Scientist: The target is an SNF2-related helicase from the Pseudomonas syringae group, possibly just one domain, and the binder is a nanobody.

Target sequence: MPADDMGLDKTRQAVIAAGIRAQGKPVLVIVLNSLIINWQREILMVFPQAQIAMQTVDANAGWIIVNYERLGDFVMHANRFAVMVIDKAH

Starting nanobody: QVQLVETGGGLVQAGGSLRLSCAASGRSISDYYVAWFRQAPGTEREFVALIIEGGIALYADSVKGRFVISRDNDKNMAYLQMNSLKSEDTAIYYCGAMPKDTISLANFADGYDYWGQGTQVTVSS

Computed backbone of the complex, before any changes:
Amino acid sequence: MPADDMGLDKTRQAVIAAGIRAQGKPVLVIVLNSLIINWQREILMVFPQAQIAMQTVDANAGWIIVNYERLGDFVMHANRFAVMVIDKAH
Amino acid sequence: QVQLVETGGGLVQAGGSLRLSCAASGRSISDYYVAWFRQAPGTEREFVALIIEGGIALYADSVKGRFVISRDNDKNMAYLQMNSLKSEDTAIYYCGAMPKDTISLANFADGYDYWGQGTQVTVSS
Repeated sequence: MPADDMGLDKTRQAVIAAGIRAQGKPVLVIVLNSLIINWQREILMVFPQAQIAMQTVDANAGWIIVNYERLGDFVMHANRFAVMVIDKAH
Repeated sequence: QVQLVETGGGLVQAGGSLRLSCAASGRSISDYYVAWFRQAPGTEREFVALIIEGGIALYADSVKGRFVISRDNDKNMAYLQMNSLKSEDTAIYYCGAMPKDTISLANFADGYDYWGQGTQVTVSS
């Protein structure tokens, strides 16, 4: 039985996959504003040493979490990210 | 599954404009996030633009303010309007598609599952 059928969040599965795929390079996470804190928490559960920036660009951050409405502020930095994660807004 | 065909490339003077089209078939383009990439001879393929939910767009620094990505789901099309073209914009332009999922992952450099054959854009001075 997949672990996500027993209440494990798909967010945690995506964090694991993104972290492996990025291989230490920056990850951009695009989510609804209401989900930013949940994504921060899930990243830290998998990668307790992760450097996370929320709604801002930080040269030392391995994970940058932004909401859809603020995404335009990061257009100038798109080429820096190795992996982009989009949590579908519906 | 989805097939993509780019059109609208050509030769244009610096300062001019072109509109590229990306025609999708086989599947509805509404099921995909769509991006444009470009590749000049002797270089790596470079991210240009991505359109996501709500018409929100992400652009490479080199094209921001000059290029506009858009989509028309009813016509199964995506577009790249290129204005104020410069010689460094000369490249083969590709559209790429990434299936929408509850959570989607892509690499900015080469992470899209489906690609068109490309269309040449040449900017002369």

Where is the site?

Colleague: It spans target helices and strands, including the strand from Val83 to Lys88. Numbering runs sequentially along each chain, without an antibody scheme. Structures and outcomes alike are computer predictions, and nothing has been measured.

Scientist: The first candidate is Y59F, in the binder's CDR2, where Tyr59 grazes target Met76. What happens?

Colleague: Computed binding holds steady, so the parent sequence stays. Phe59 also grazes Met76, suggesting the hydroxyl contributes little.

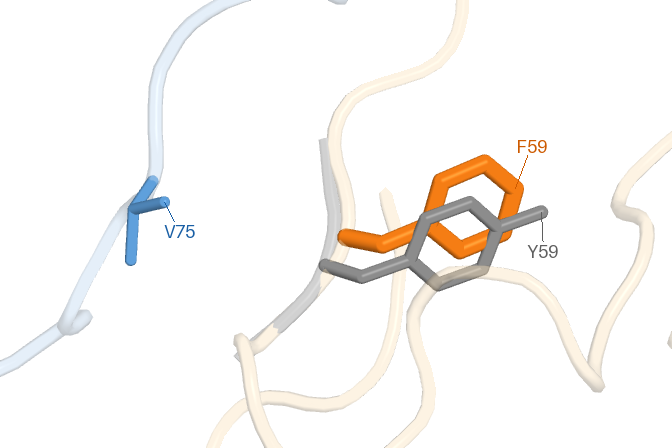
Y59F with target Val75, showing the old side chain in gray, the new in orange and target residues in blue. Throughout, dashed lines are the polar contacts of just the one model drawn; the description keeps to bonds found in a majority of the models.

Scientist: What about F108K in CDR3? Phe108 rests against target Leu28, Ala78, Phe81 and Met84.

Colleague: A large predicted gain makes this the parent sequence. Lys108 lies against target Arg21, despite their like charges, and hydrogen-bonds to Ala82's backbone. Elsewhere, binder Phe47 and Leu58 reach target Met84, and binder Asp61 bonds to target Asn79, while some other contacts lapse. The benefit may come from this rearrangement more than from lysine itself.

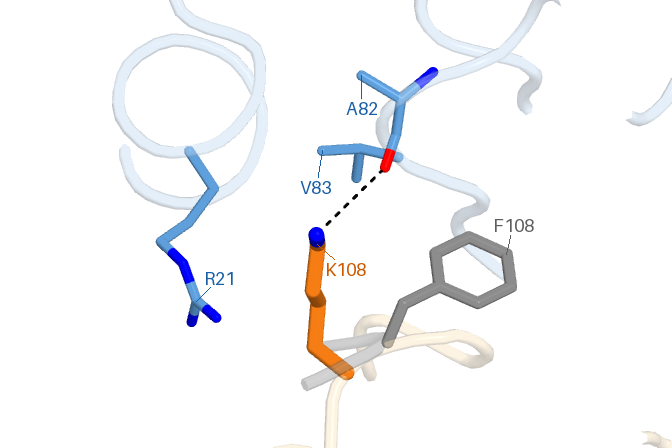
F108K with target Arg21, Ala82 and Val83, the old binder overlaid on the new pose.

Scientist: And A106L? Ala106 touches target Met84 and Ile86, and its backbone bonds to Met84's.

Colleague: There's no predicted difference, and alanine stays. Leucine keeps those contacts, though binder Phe47 loses Met84. Extra bulk apparently adds little to this backbone pairing.

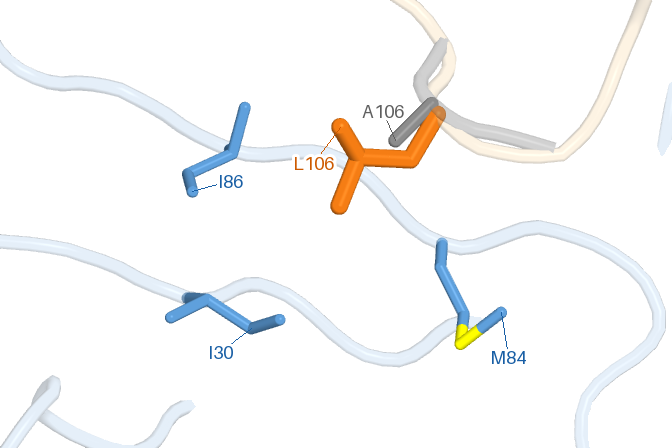
A106L with target Ile30, Met84 and Ile86.

Scientist: Next come I103R and N107W together. Ile103 sits against target Lys10, Thr11, Ala14, Trp39 and Asp87. Asn107 touches target Val83 and Met84, and bonds to the backbones of Ala82 and Met84.

Colleague: Computed binding goes down sharply, so both are dropped. No reliable pose emerges. Arginine might clash or repel Lys10, and tryptophan cannot mimic asparagine's amide, but either could be responsible.

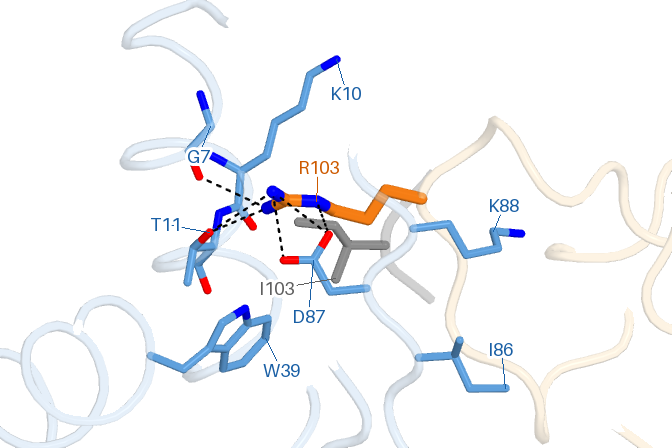
I103R with target residues including Lys10, Trp39 and Asp87.

Scientist: In CDR1, Tyr33 hydrogen-bonds to target Tyr68 and leans on Ile86. How does Y33W fare?

Colleague: It is expected to bind about equally well and isn't kept. Trp33 contacts Tyr68, Ile86 and Lys88, perhaps trading the hydrogen bond for broader packing.

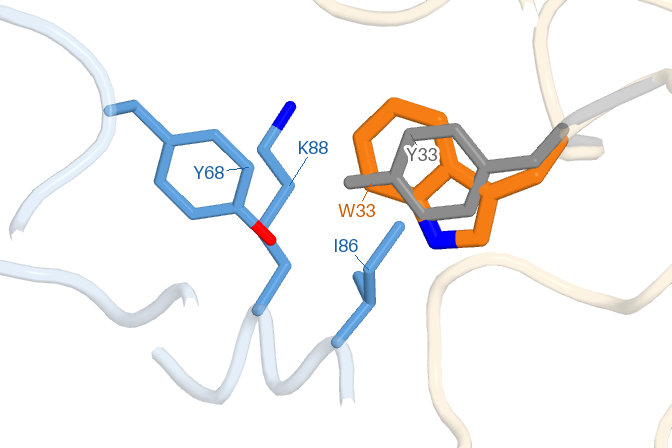
Y33W with target Tyr68, Ile86 and Lys88.

Scientist: What about I103Y with K108E? Ile103 occupies the patch around target Trp39, and Lys108 meets target Arg21 and Ala82.

Colleague: That's a large predicted loss, leaving the parent sequence in place. Glutamate might seem suited to Arg21, but no dependable pose appears. Both candidates that enlarge residue 103 fare badly, hinting at limited room, though neither isolates that change.

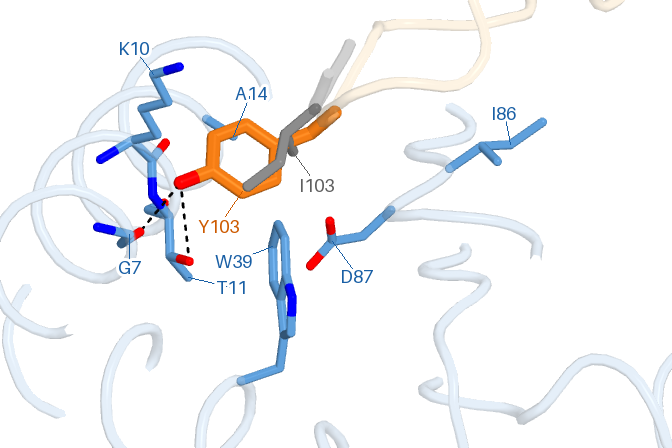
I103Y with target residues including Lys10, Ala14 and Trp39.

Scientist: Leu105 nestles against target Ala17, Ala18, Arg21 and Val83. What does L105G do?

Colleague: It is expected to be a much weaker binder, so leucine stays. Gly105 only brushes Val83 and Met84, and binder Ser104 loses its backbone bond to target Ile86. Leucine probably anchors the loop by filling a hydrophobic space between helix and strand.

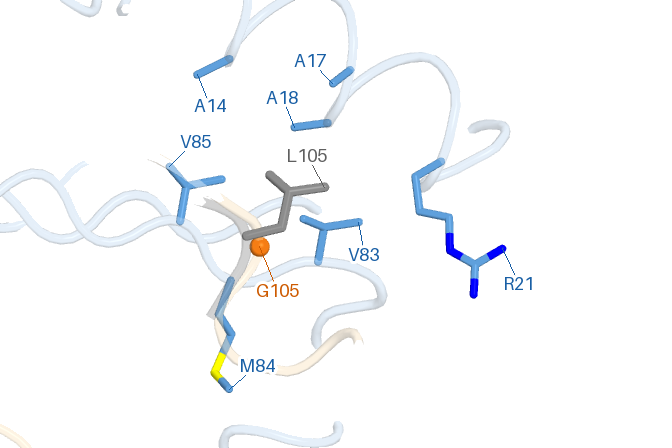
L105G with target residues including Ala17, Ala18, Arg21 and Val83.

Scientist: Now Y33F with S104A. Tyr33 meets target Tyr68 and Ile86, while Ser104 pairs with Ile86 through its backbone.

Colleague: Computed binding goes up, and both changes enter the parent sequence. Phe33 packs against Tyr68 and Ile86, and Ala104 keeps the backbone bond. Binder Thr102 regains a backbone bond to target Lys88, and Leu105 reaches target Val85. Shedding hydroxyls may help the loop settle along the strand, but neither change can be credited alone.

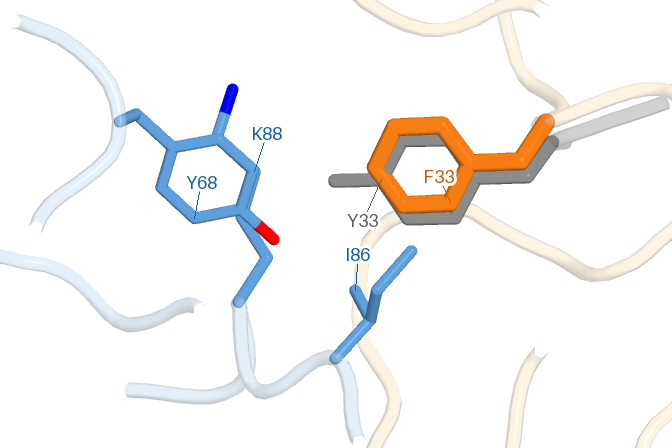
Y33F with target Tyr68, Ile86 and Lys88.

Scientist: And K108F with G111S? Lys108 lies against target Arg21, and Gly111 has no lasting target contact.

Colleague: The pair gives a predicted gain and is carried forward. The restored Phe108 contacts target Arg21 and Val83, different partners from its original ones. In this pose, it plausibly adds packing while removing charge repulsion. Ser111 makes no lasting contact either, though it could stiffen the loop.

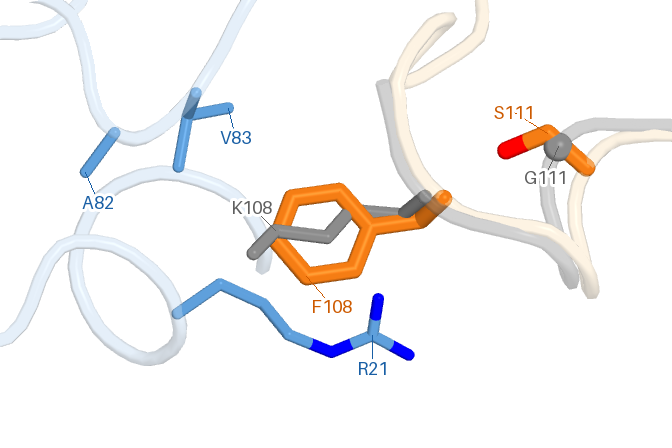
K108F and G111S with target Arg21, Ala82 and Val83.

Scientist: What about F108L with D110N? Phe108 covers target Arg21 and Val83, and Asp110 forms a salt bridge with Arg21.

Colleague: Computed binding goes down, so neither is adopted. Leu108 keeps Arg21 but loses Val83, and neutral Asn110 has no stable contact. Reduced packing, the missing salt bridge or both could explain it.

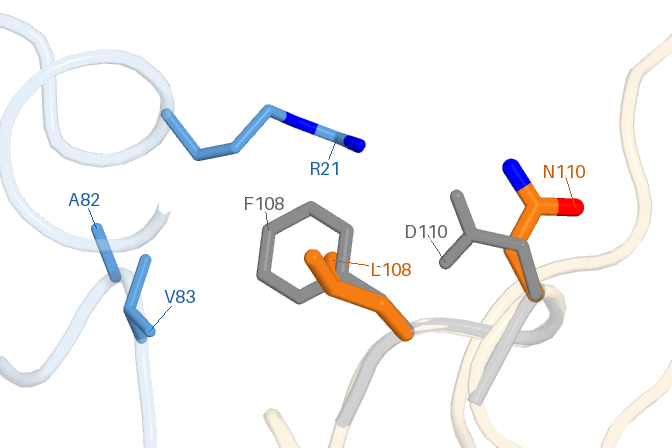
F108L and D110N with target Arg21, Ala82 and Val83.

Scientist: Then N107D with F108I? Asn107 bonds to the target backbone at Ala82 and Met84, with Phe108 against Arg21 and Val83.

Colleague: The predicted loss is large, and the parent sequence stands. Asp107 touches Met84 without those bonds, probably because aspartate lacks asparagine's hydrogen-bond donor. Ile108 misses Val83, and binder Asp110 loses its salt bridge, so the causes remain entangled.

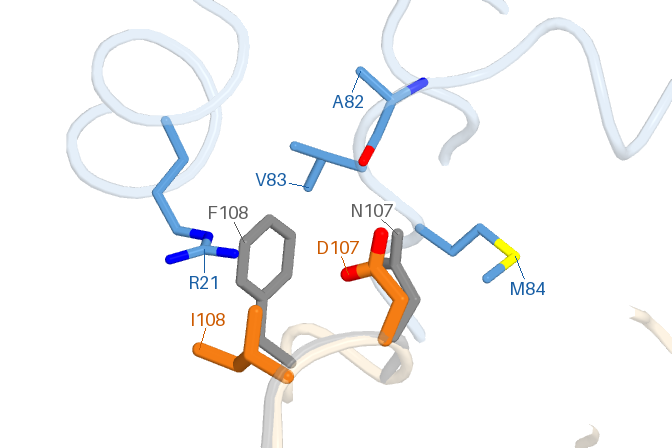
N107D and F108I with target Arg21, Ala82, Val83 and Met84.

Scientist: In CDR2, Ile52 rests on target Tyr68 and Leu71. How does I52G compare?

Colleague: It is expected to be a weaker binder and is set aside. Gly52 loses both contacts, and binder Glu53 stops packing against target Lys88. Removing the side chain may leave a gap or loosen the loop.

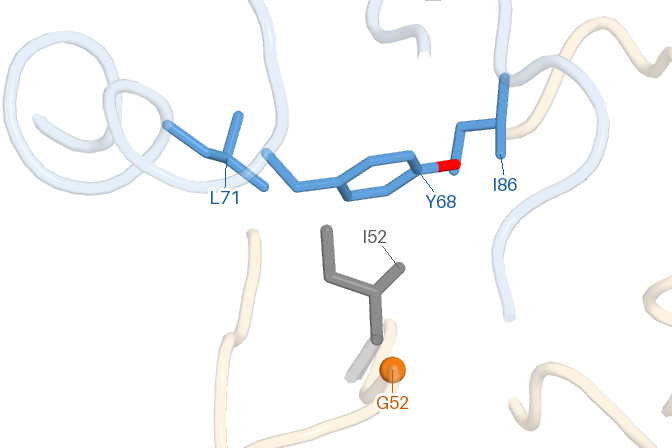
I52G with target Tyr68, Leu71 and Ile86.

Scientist: And L105I with F108W? Leu105 contacts target Ala17, Arg21, Val83 and Val85, while Phe108 shares Arg21 and Val83.

Colleague: A predicted loss rules the pair out. Ile105 picks up Ala18 but loses Arg21 and Val85, and Trp108 retains only Arg21. Binder Asp110's salt bridge disappears too. Shape seems to matter beyond hydrophobicity, though either change could be the cause.

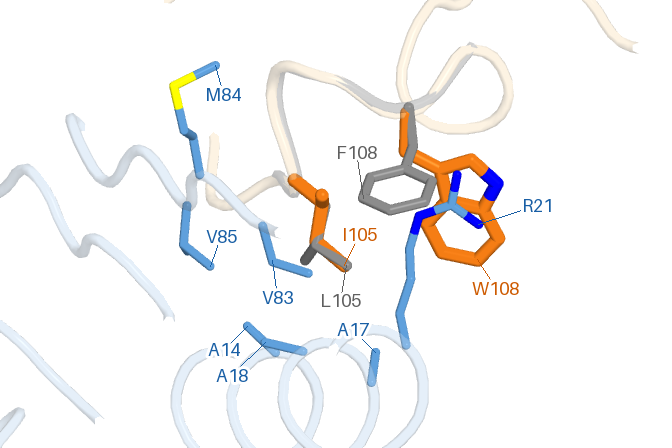
L105I and F108W with target residues including Ala17, Arg21, Val83 and Val85.

Scientist: Phe33 now touches target Ile86 and Lys88. What does F33Q do?

Colleague: Computed binding is essentially unchanged, and phenylalanine stays. Gln33 still reaches Ile86, suggesting that a ring is optional here.

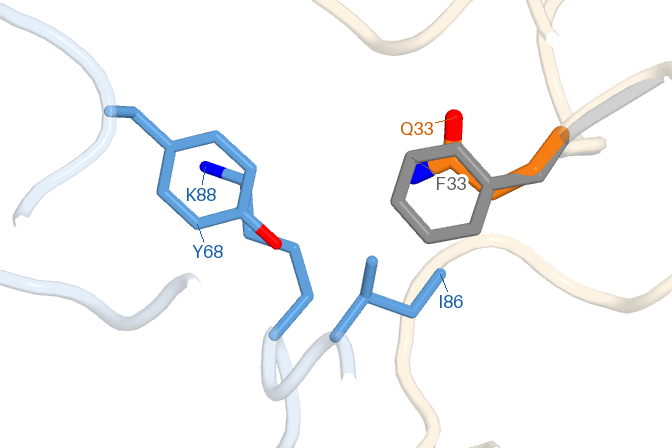
F33Q with target Tyr68, Ile86 and Lys88.

Scientist: What about I52V, shortening the side chain against target Tyr68 and Leu71?

Colleague: The prediction is level, so isoleucine remains. Val52 only skims both residues. Since glycine does worse, a branched side chain may support the loop even without close packing.

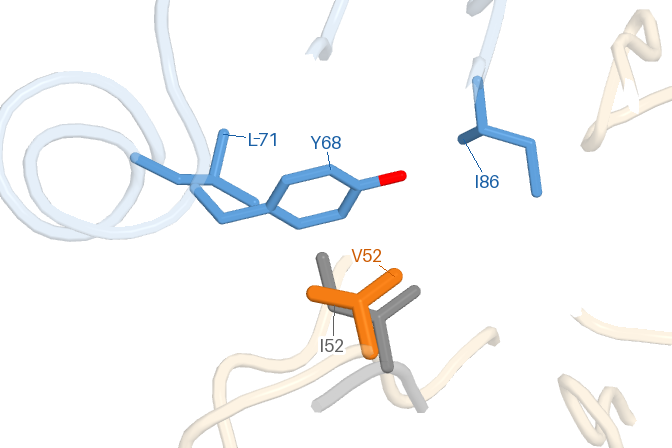
I52V with target Tyr68, Leu71 and Ile86.

Scientist: And E53Q with I103V? Glu53 forms a salt bridge with target Lys88, and Ile103 contacts target Lys10, Thr11, Trp39 and Asp87.

Colleague: Predicted binding is about the same, and neither is retained. Gln53 gives up the bridge and touches target Tyr68. Val103 keeps Trp39 and Asp87, while binder Leu105 gains target Ala14. The lost contacts may be dispensable or offset by the new ones.

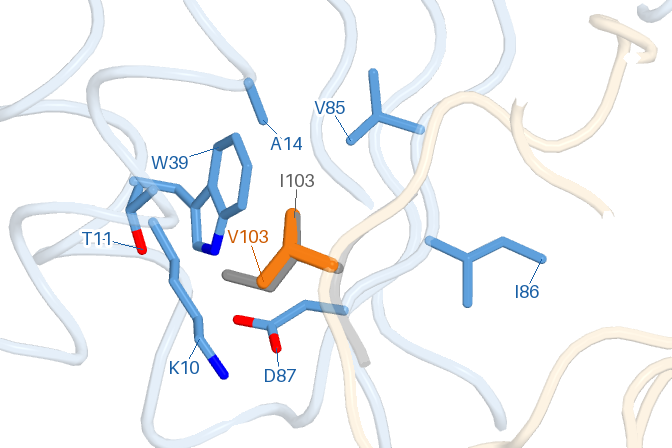
I103V with target residues including Lys10, Trp39 and Asp87.

Scientist: Which design is best overall?

Colleague: The parent sequence from the K108F and G111S candidate. Position 108 has returned to phenylalanine, so it differs from the start only by Y33F, S104A and G111S. It is expected to be a far stronger binder, and its interface is confidently modelled.

Final nanobody: QVQLVETGGGLVQAGGSLRLSCAASGRSISDYFVAWFRQAPGTEREFVALIIEGGIALYADSVKGRFVISRDNDKNMAYLQMNSLKSEDTAIYYCGAMPKDTIALANFADSYDYWGQGTQVTVSS

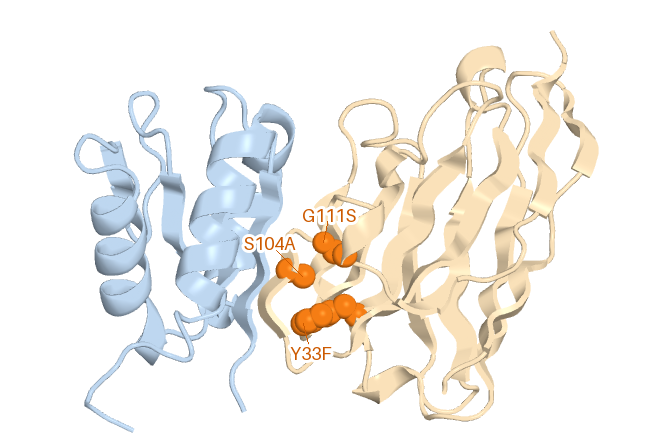
The final complex, with the target pale blue, the binder pale orange and side chains that differ from the start as orange spheres.

Scientist: So what does this target want from a binder?

Colleague: The predictions favor a CDR3 that pairs with the target strand, with the backbones of binder Thr102, Ala104 and Ala106 bonding to Lys88, Ile86 and Met84. Leucine at 105 has the clearest support as a hydrophobic anchor. Paired changes point, less firmly, to isoleucine or valine at 103, asparagine at 107 for the target backbone, and phenylalanine at 108 with aspartate at 110 around target Arg21. In CDR2, isoleucine or valine suits position 52, while positions 33, 59 and 106 tolerate the alternatives tried.

The predictions argue against glycine at 52 or 105. They also suggest avoiding bulky residues at 103, losing the amide at 107, and combinations that break the Asp110 salt bridge to Arg21.